A binder at this site must recognize a surface of mixed chemistry. Aromatic and aliphatic side chains project from β-strands, acidic groups lie among them, and loops containing proline and glycine border them. The problem is to cover the nonpolar patches without crowding them or leaving polar groups unpaired. The target is a VOC family protein from Actinomycetota, possibly a single domain of it, and the binder is an antibody Fv.

Target: MTQTATPNPVTWFEIHSADPDRTKAFYGSVFGWTFDDSMPGYSMIDLGDGAPIGGGIAHNDNQYPNDAVFLVQVPDVAAALAAVTEHGGSVVAEQQQTPIGLTFGYAANPDGSVFGVWCPPAE

Starting Fv: VH: EVQLQQSGAEVVRSGASVKLSCTASGFKIKNFDIHWVKQRPEKGLEWIGWIETDGDSYYVPKFQGKATMTADTSSNTAYLQLSSLTSEDTAVYYCNAIADAPDHYADYWGQGTLVTVSA VL: DIVMTQSQKFMSTSVGDRVSITCKASQNVGNLLAWYQQKPGQSPKLMIYSASTRYTGVPDRFTGSGSGTDFTLTISNMQSEDLADYFCQQFNSYPWTFGAGTKLELK

Predicted structure:
């Protein structure tokens, strides 16, 4: 008999783009997405109230390829990145944080597929 | 153009209540936490707390019962209500909209609202 | 509550000078510290966050440094438009407290 732990959920996605304006025009035309561009370098995607997941489009600024990644919500980003390395993945970006304490990082699985991990600010 | 426009100055009697507004243009408040900050010359800046449009909030303990924050996505407006006013409540009150995302941050301030409490 | 201490209330300076403003936290705040500039009649403006990262549009003459409990905002080649009050704020623990401020004045 196996016990299951509560899995860390995917709660965000990001599209990394060298040309965010063209990327927004594409998703706007194809899927009707609209955007809030008030955050410098980042477009919040308006998927309507009740969408199961939110996301953004970020200028890749030579840090990431053009890709679309999911982000797993974790209680400790540094610990999650260490666990990625322990299990045969690699760290793409070490834990960083925003001014109010949101933490994030990016990793790759053993096949090289990039994903993110993040944690909202402590309460 | 991103802007937080706050309601005009208030002169109110001791013991009364006042409700201040902070209306966003150029962005949707549903994507931001709305913070409120009190400023008095002799006491400096005091953080009151924050509210999200889903109702989640935090209040600094000294402001619990004094301050009530609400937000209305349909009008893109956040509110601060101050109750049981005393002279200690005479101050400028700022709204401060903060949004963050992985590797990204936005910080916007309203122009402030002066509240003056008279006897 | 974490107390943020800015020991200098006023600092006299001249255009072109290098100015350093300090902020001390009563407890370790890691790098969760911001610096704000405020001019008379205006709201605060974010200058530095995460102790050393410049906010969008902030000139590179503004440099933040330090971690833990001791933090410094340095203005190299001071300009007349830099005359203002400067406040630190910590984001490590609620309540997110401010320092009392340091006012830069002309000599």
């Amino acid at each position: 008999m196996t016990q299951t732990a509560t899995p860390n959920p995917v709660t965000w996605f990001e599209i990394h783009s060298a040309d965010p304006d063209r990327t927004k025009a594409f998703y706007g035309s194809v899927f009707g997405w609209t955007f809030d561009d008030s955050m410098p370098g980042y477009s919040m995607i308006d998927l309507g109230d009740g969408a199961p997941i939110g996301g953004g489009i970020a200028h890749n600024d030579n840090q990431y390829p053009n890709d679309a990644v999911f982000l797993v919500q974790v209680p400790d980003v540094a610990a999650a990145l260490a666990a990625v390395t322990e299990h045969g993945g690699s760290v793409v970006a070490e834990q960083q944080q925003t001014p109010i304490g949101l933490t994030f990082g990016y990793a790759a699985n053993p096949d090289g597929s990039v994903f993110g991990v993040w944690c909202p600010p402590a309460e | 153009e991103v802007q937080l426009q706050q309601s005009g100055a208030e002169v109110v009697r001791s013991g009364a209540s006042v409700k201040l507004s902070c209306t966003a243009s150029g962005f949707k408040i549903k994507n931001f936490d709305i913070h409120w900050v009190k400023q008095r010359p002799e006491k400096g800046l005091e953080w009151i707390g924050w509210i999200e449009t889903d109702g989640d909030s935090y209040y600094v303990p000294k402001f619990q019962g004094k301050a009530t924050m609400t937000a209305d996505t349909s009008s893109n407006t956040a509110y601060l209500q101050l109750s049981s006013l005393t002279s200690e409540d005479t101050a400028v009150y700022y709204c401060n909209a903060i949004a963050d995302a992985p590797d990204h941050y936005a910080d916007y301030w309203g122009q402030g609202t002066l509240v003056t409490v008279s006897a | 509550d974490i107390v943020m201490t800015q020991s200098q209330k006023f600092m006299s300076t001249s255009v072109g000078d290098r100015v350093s403003i300090t902020c001390k936290a009563s407890q370790n705040v890691g790098n969760l510290l911001a610096w704000y500039q405020q001019k008379p009649g205006q709201s605060p403006k974010l200058m530095i966050y995460s102790a050393s990262t410049r906010y969008t549009g902030v000139p590179d003459r503004f440099t933040g440094s330090g971690s833990g409990t001791d933090f410094t905002l340095t203005i190299s080649n001071m300009q007349s438009e830099d005359l203002a009050d400067y406040f630190c704020q910590q984001f490590n623990s609620y309540p997110w407290t401010f320092g009392a401020g340091t006012k830069l004045e002309l000599k």

Every structure and every effect on binding described here is predicted by computation, not measured. The prefixes H: and L: mark the binder's heavy and light chains, each numbered sequentially, and unprefixed residues belong to the target. Each round modifies the incumbent, the best design so far, and is compared with it.

## Round 1: H:K28N and L:S50G

With H:K28N in CDR-H1 and L:S50G in CDR-L2, predicted affinity is essentially unchanged. Asparagine keeps the lysine's backbone hydrogen bond to D36 but gives up its salt bridge to D46. The serine only grazes Q97, T98 and P99, and glycine makes no lasting contact. The salt bridge seems dispensable, perhaps because H:K30 also pairs with D46. The starting design remains the incumbent.

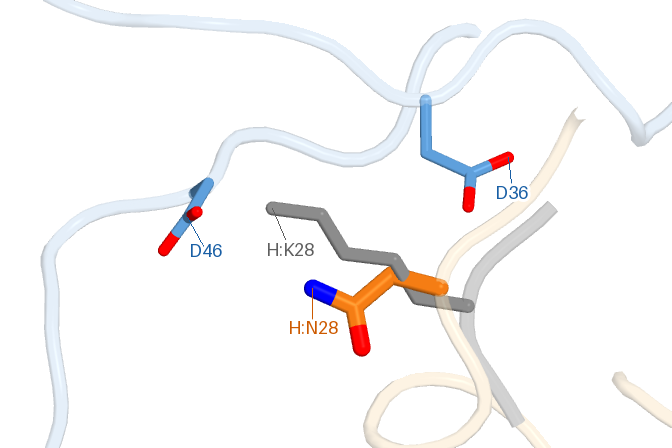
H:K28N beside D36 and D46, with the old side chain in gray, the new one in orange and target residues in blue. Only one of the repeated predictions is pictured each time, with dashes for its possible hydrogen bonds; a bond that most other predictions lack is treated as absent in the text.

## Round 2: H:A101V and H:Y105R

Together, the CDR-H3 substitutions H:A101V and H:Y105R cause a large predicted loss. In the incumbent, the alanine rests against M39 and Y42, and the tyrosine against P99 and I100. The variant cannot be placed reliably on the target, so its contacts are unknown. This round cannot separate added bulk at one position from added charge at the other, and the pair is rejected.

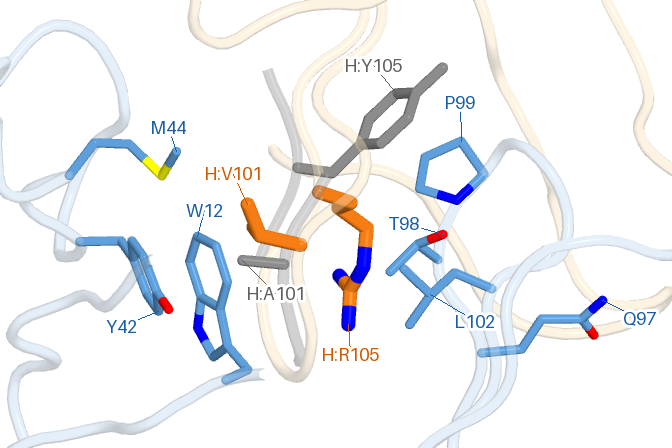
H:A101V and H:Y105R, with W12, Y42, M44, Q97, T98, P99 and L102.

## Round 3: H:Y108T

For H:Y108T, at the end of CDR-H3, the predicted effect is neutral. Tyrosine lies against S38 and hydrogen-bonds to its backbone, whereas the shorter threonine has no stable contact. Elsewhere, L:T56 meets P40 and L:Y94 leaves E123. The tyrosine appears to contribute little on balance, but the incumbent stays.

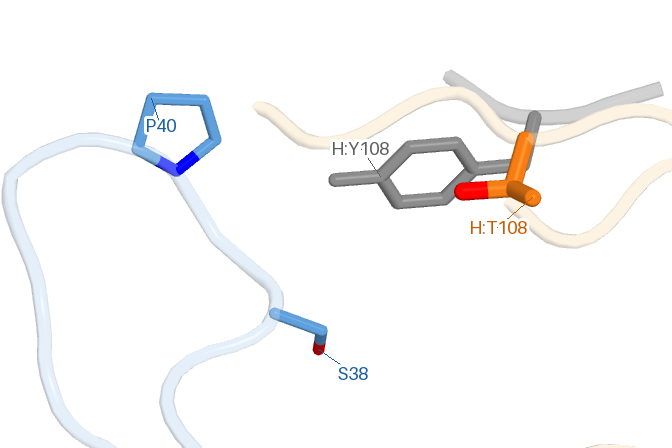
H:Y108T near S38 and P40.

## Round 4: L:Y49L and L:F91L

The pairing of L:Y49L in the framework with L:F91L in CDR-L3 outperforms the incumbent in silico. The first leucine preserves the tyrosine's contact with P99. The second only brushes P99 and I100, where phenylalanine packed against I100, while L:L32 gains contact with G101. Smaller side chains may let this target loop settle against the light chain, though neither substitution can be credited alone. Both enter the new incumbent.

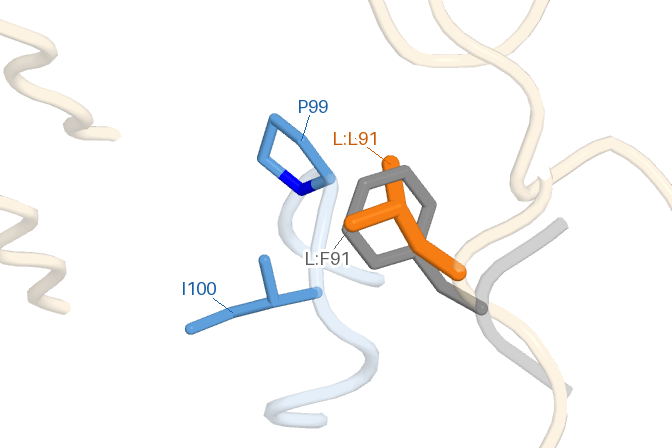
L:F91L beside P99 and I100.

## Round 5: L:T56Y

Substituting L:T56Y in CDR-L2 brings neither a predicted gain nor a loss. Threonine makes marginal contact with P40, and tyrosine finds no steady partner. Aromatic rings often stack on proline, but this one does not, and it is not retained.

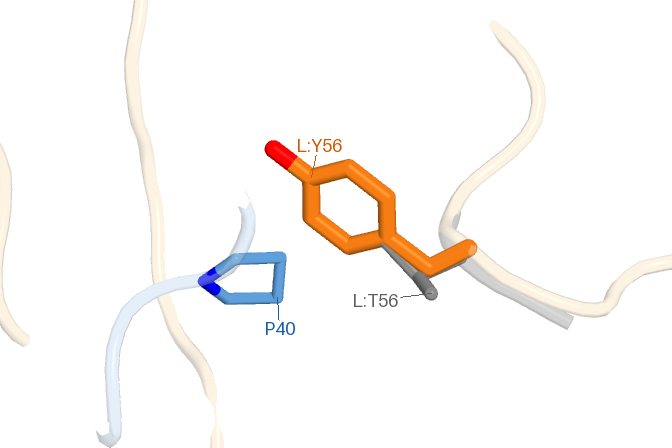
L:T56Y near P40.

## Round 6: H:F27H

In CDR-H1, H:F27H performs on a par with the incumbent in silico. Histidine keeps the phenylalanine's contact with S38 and adds D36, while H:N31 loses M44. This polar stretch apparently accepts either ring, and phenylalanine stays.

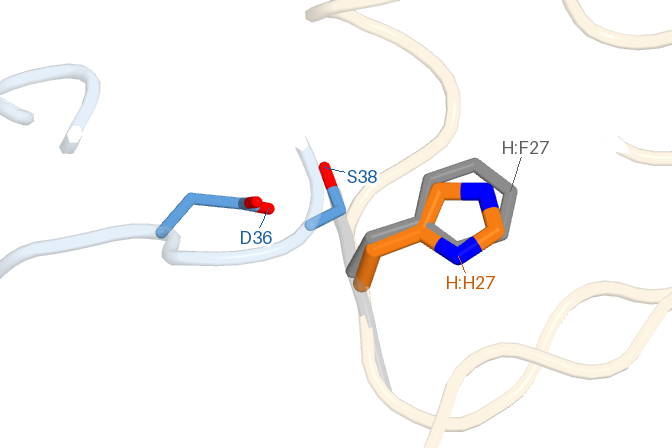
H:F27H beside D36 and S38.

## Round 7: H:I98L

Predicted affinity holds steady with H:I98L in CDR-H3. Both isomers make only glancing contact with I100, which probably explains why their branching matters little. L:L32 loses G101 without evident cost. The incumbent is unchanged.

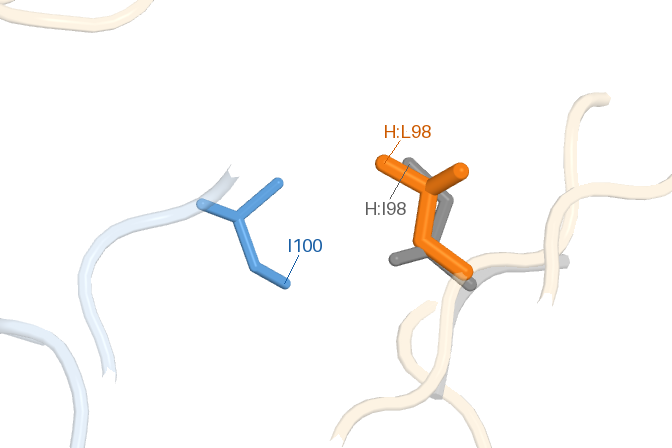
H:I98L near I100.

## Round 8: H:D100N

With H:D100N in CDR-H3, predicted affinity decreases. Aspartate hydrogen-bonds to T98 and fits against T98, I100 and L102, but asparagine loses these contacts and merely skims M44. Its neighbors shift too: H:A101 leaves M39 and Y42, H:P102 exchanges E14 for W12 and W118, and H:F32 meets M39.

The amide is similar in size to the carboxylate but is uncharged and a weaker hydrogen-bond acceptor. The bond to T98 may therefore hold the loop in register, and aspartate is kept.

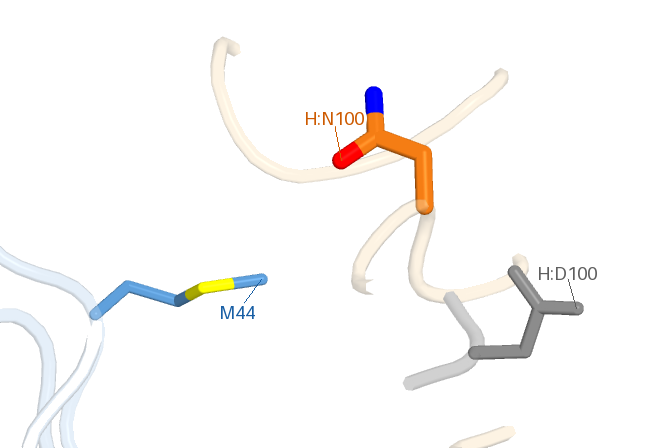
H:D100N near M44, with the old binder superimposed on the new pose.

## Round 9: L:L91W

The predicted effect of L:L91W in CDR-L3 is negative. Tryptophan packs against P99, which leucine only brushed, but L:L32 loses Q97 and G101, and H:P102 loses E14. The indole plausibly gains its own contact by displacing the target loop from its other partners. Leucine remains.

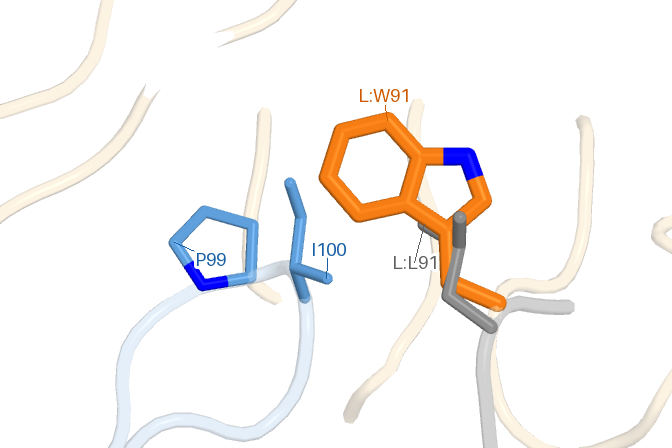
L:L91W beside P99 and I100.

## Round 10: H:N31G and H:D103W

Combining H:N31G in CDR-H1 with H:D103W in CDR-H3 underperforms badly in silico. The original asparagine hydrogen-bonds to D36 and contacts M44, and the aspartate lies against F104. No dependable bound structure emerges for the variant. Glycine may loosen its loop, or tryptophan may crowd the strands, but the causes cannot be separated. Neither substitution is kept.

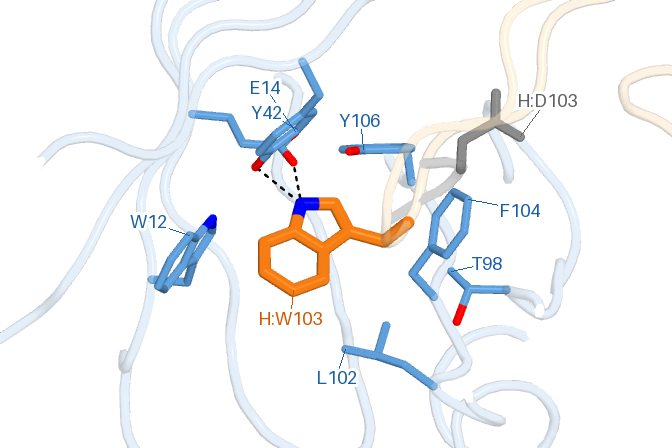
H:D103W, with W12, E14, Y42, T98, L102, F104 and Y106.

## Round 11: H:A101V

Introduced alone, H:A101V yields a predicted gain. Valine retains the alanine's contacts with M39 and Y42 and extends to M44. Around it, H:A99 meets M39, H:P102 meets L102 and L:L91 closes on I100, although H:P102 loses E14 and H:H104 loses M39.

The added methyl groups seem to fill a nonpolar recess that alanine leaves partly empty. This points to H:Y105R as the likelier cause of the loss in round 2, although the light chain has since changed. Valine joins the incumbent.

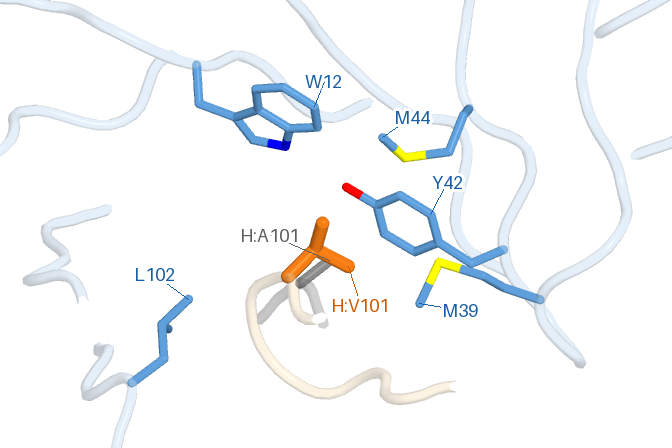
H:A101V among W12, M39, Y42, M44 and L102.

## Round 12: H:N31Q

Lengthening the amide through H:N31Q leaves predicted affinity about level. Glutamine stays against M44 but trades the hydrogen bond to D36 for one to the backbone of I45. H:K30 adds packing against D46, and H:V2 leaves S38. The exchanges appear to balance, and asparagine stays.

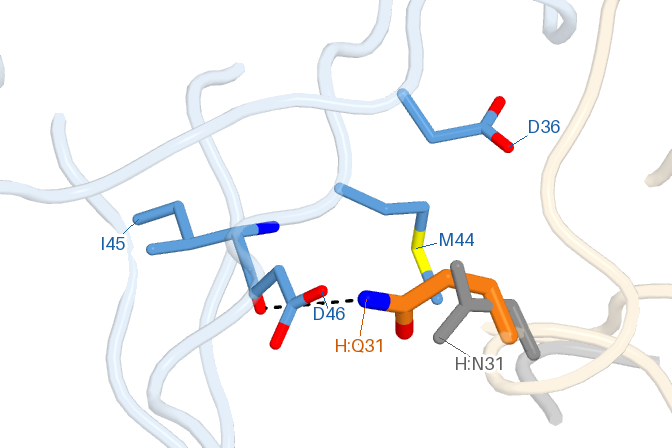
H:N31Q near D36, M44, I45 and D46.

## Round 13: H:N31S and H:D103G

The substitutions H:N31S and H:D103G together have no appreciable predicted effect. Serine keeps M44 but loses the hydrogen bond to D36, and glycine only grazes T98 and F104, where aspartate packed against F104. H:K30 gains a hydrogen bond to the backbone of G48.

Neither original side chain seems essential. The tryptophan's bulk thus becomes a plausible culprit in round 10, though H:N31G is never tested alone. The incumbent stands.

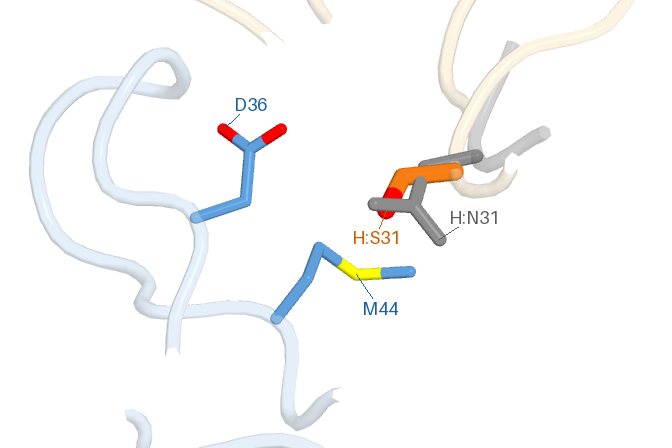
H:N31S beside D36 and M44.

## Round 14: L:L32Q

Predicted affinity decreases sharply with L:L32Q in CDR-L1. Leucine lies across Q97, P99 and G101, whereas glutamine offers only a hydrogen bond to Q97. A polar group must shed water to form such a bond, so it probably repays little of the lost nonpolar packing. Leucine is retained.

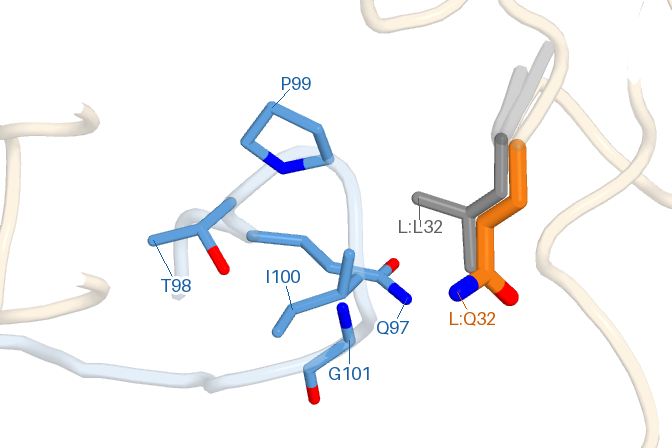
L:L32Q beside Q97, T98, P99, I100 and G101.

## Round 15: L:L49D

At the framework position beside P99, L:L49D has a positive predicted effect. Aspartate contacts the proline, as leucine and tyrosine did before it, and forms no salt bridge with the target. The only new contact is elsewhere, between H:P102 and W118. A subtle shift in seating is possible, but the contacts do not explain why aspartate is favored. It passes into the incumbent.

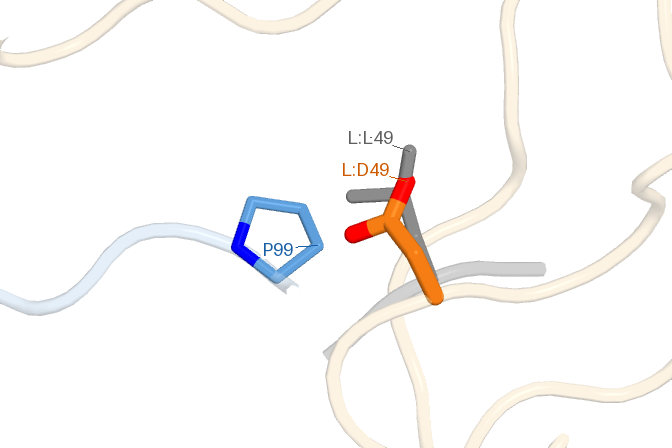
L:L49D beside P99.

## Round 16: H:Y105I

In CDR-H3, H:Y105I produces a large predicted loss. Tyrosine spans P99 and I100, but isoleucine holds only P99. L:L32 also loses G101, and the separation of H:D56 from the like-charged E123 does not make up the deficit. Together with round 2, this suggests that the position needs a broad ring and that hydrophobicity alone is insufficient. Tyrosine stays.

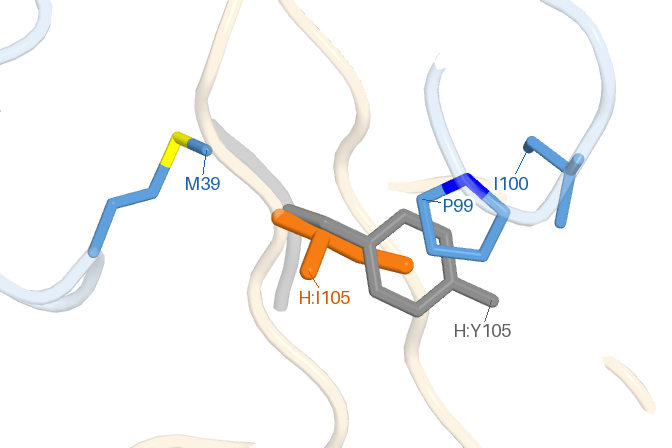
H:Y105I near M39, P99 and I100.

## The resulting design

The best design is the incumbent from round 15, carrying H:A101V, L:Y49D and L:F91L. It far outperforms the starting Fv in silico, and its interface is modelled with confidence.

Final Fv: VH: EVQLQQSGAEVVRSGASVKLSCTASGFKIKNFDIHWVKQRPEKGLEWIGWIETDGDSYYVPKFQGKATMTADTSSNTAYLQLSSLTSEDTAVYYCNAIADVPDHYADYWGQGTLVTVSA VL: DIVMTQSQKFMSTSVGDRVSITCKASQNVGNLLAWYQQKPGQSPKLMIDSASTRYTGVPDRFTGSGSGTDFTLTISNMQSEDLADYFCQQLNSYPWTFGAGTKLELK

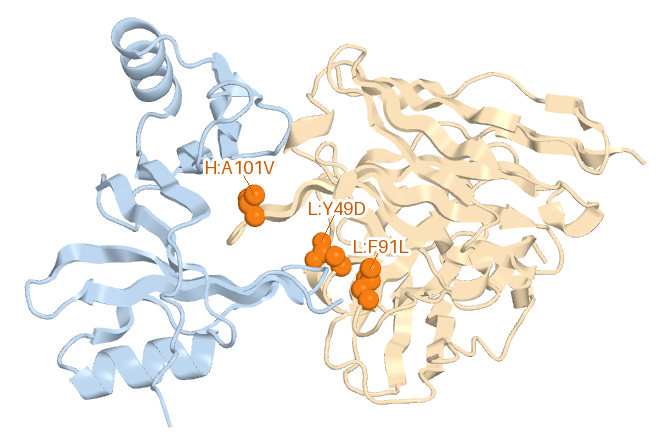
The final complex, with the target in pale blue, the binder in pale orange and side chains that differ from the start as orange spheres.

## What the site favors

The predictions favor an interface centered on CDR-H3. H:V101 supplies a compact, branched nonpolar side chain to W12, M39, Y42 and M44, while H:P102, never varied, lies against L71, L102, F104 and W118. The target segment from Q97 to L102 is best served by a carboxylate at H:D100 to bond with T98, an aromatic ring at H:Y105 across P99 and I100, and a nonpolar side chain at L:L32. Nearby, the models prefer L:L91 to tryptophan and, for unclear reasons, L:D49 to leucine.

The contacts around D36, S38 and D46 tolerate change but yield no predicted gain. The changes to avoid are an amide at H:D100 or L:L32, removal of the ring at H:Y105, and tryptophan at L:L91 or, less certainly, at H:D103.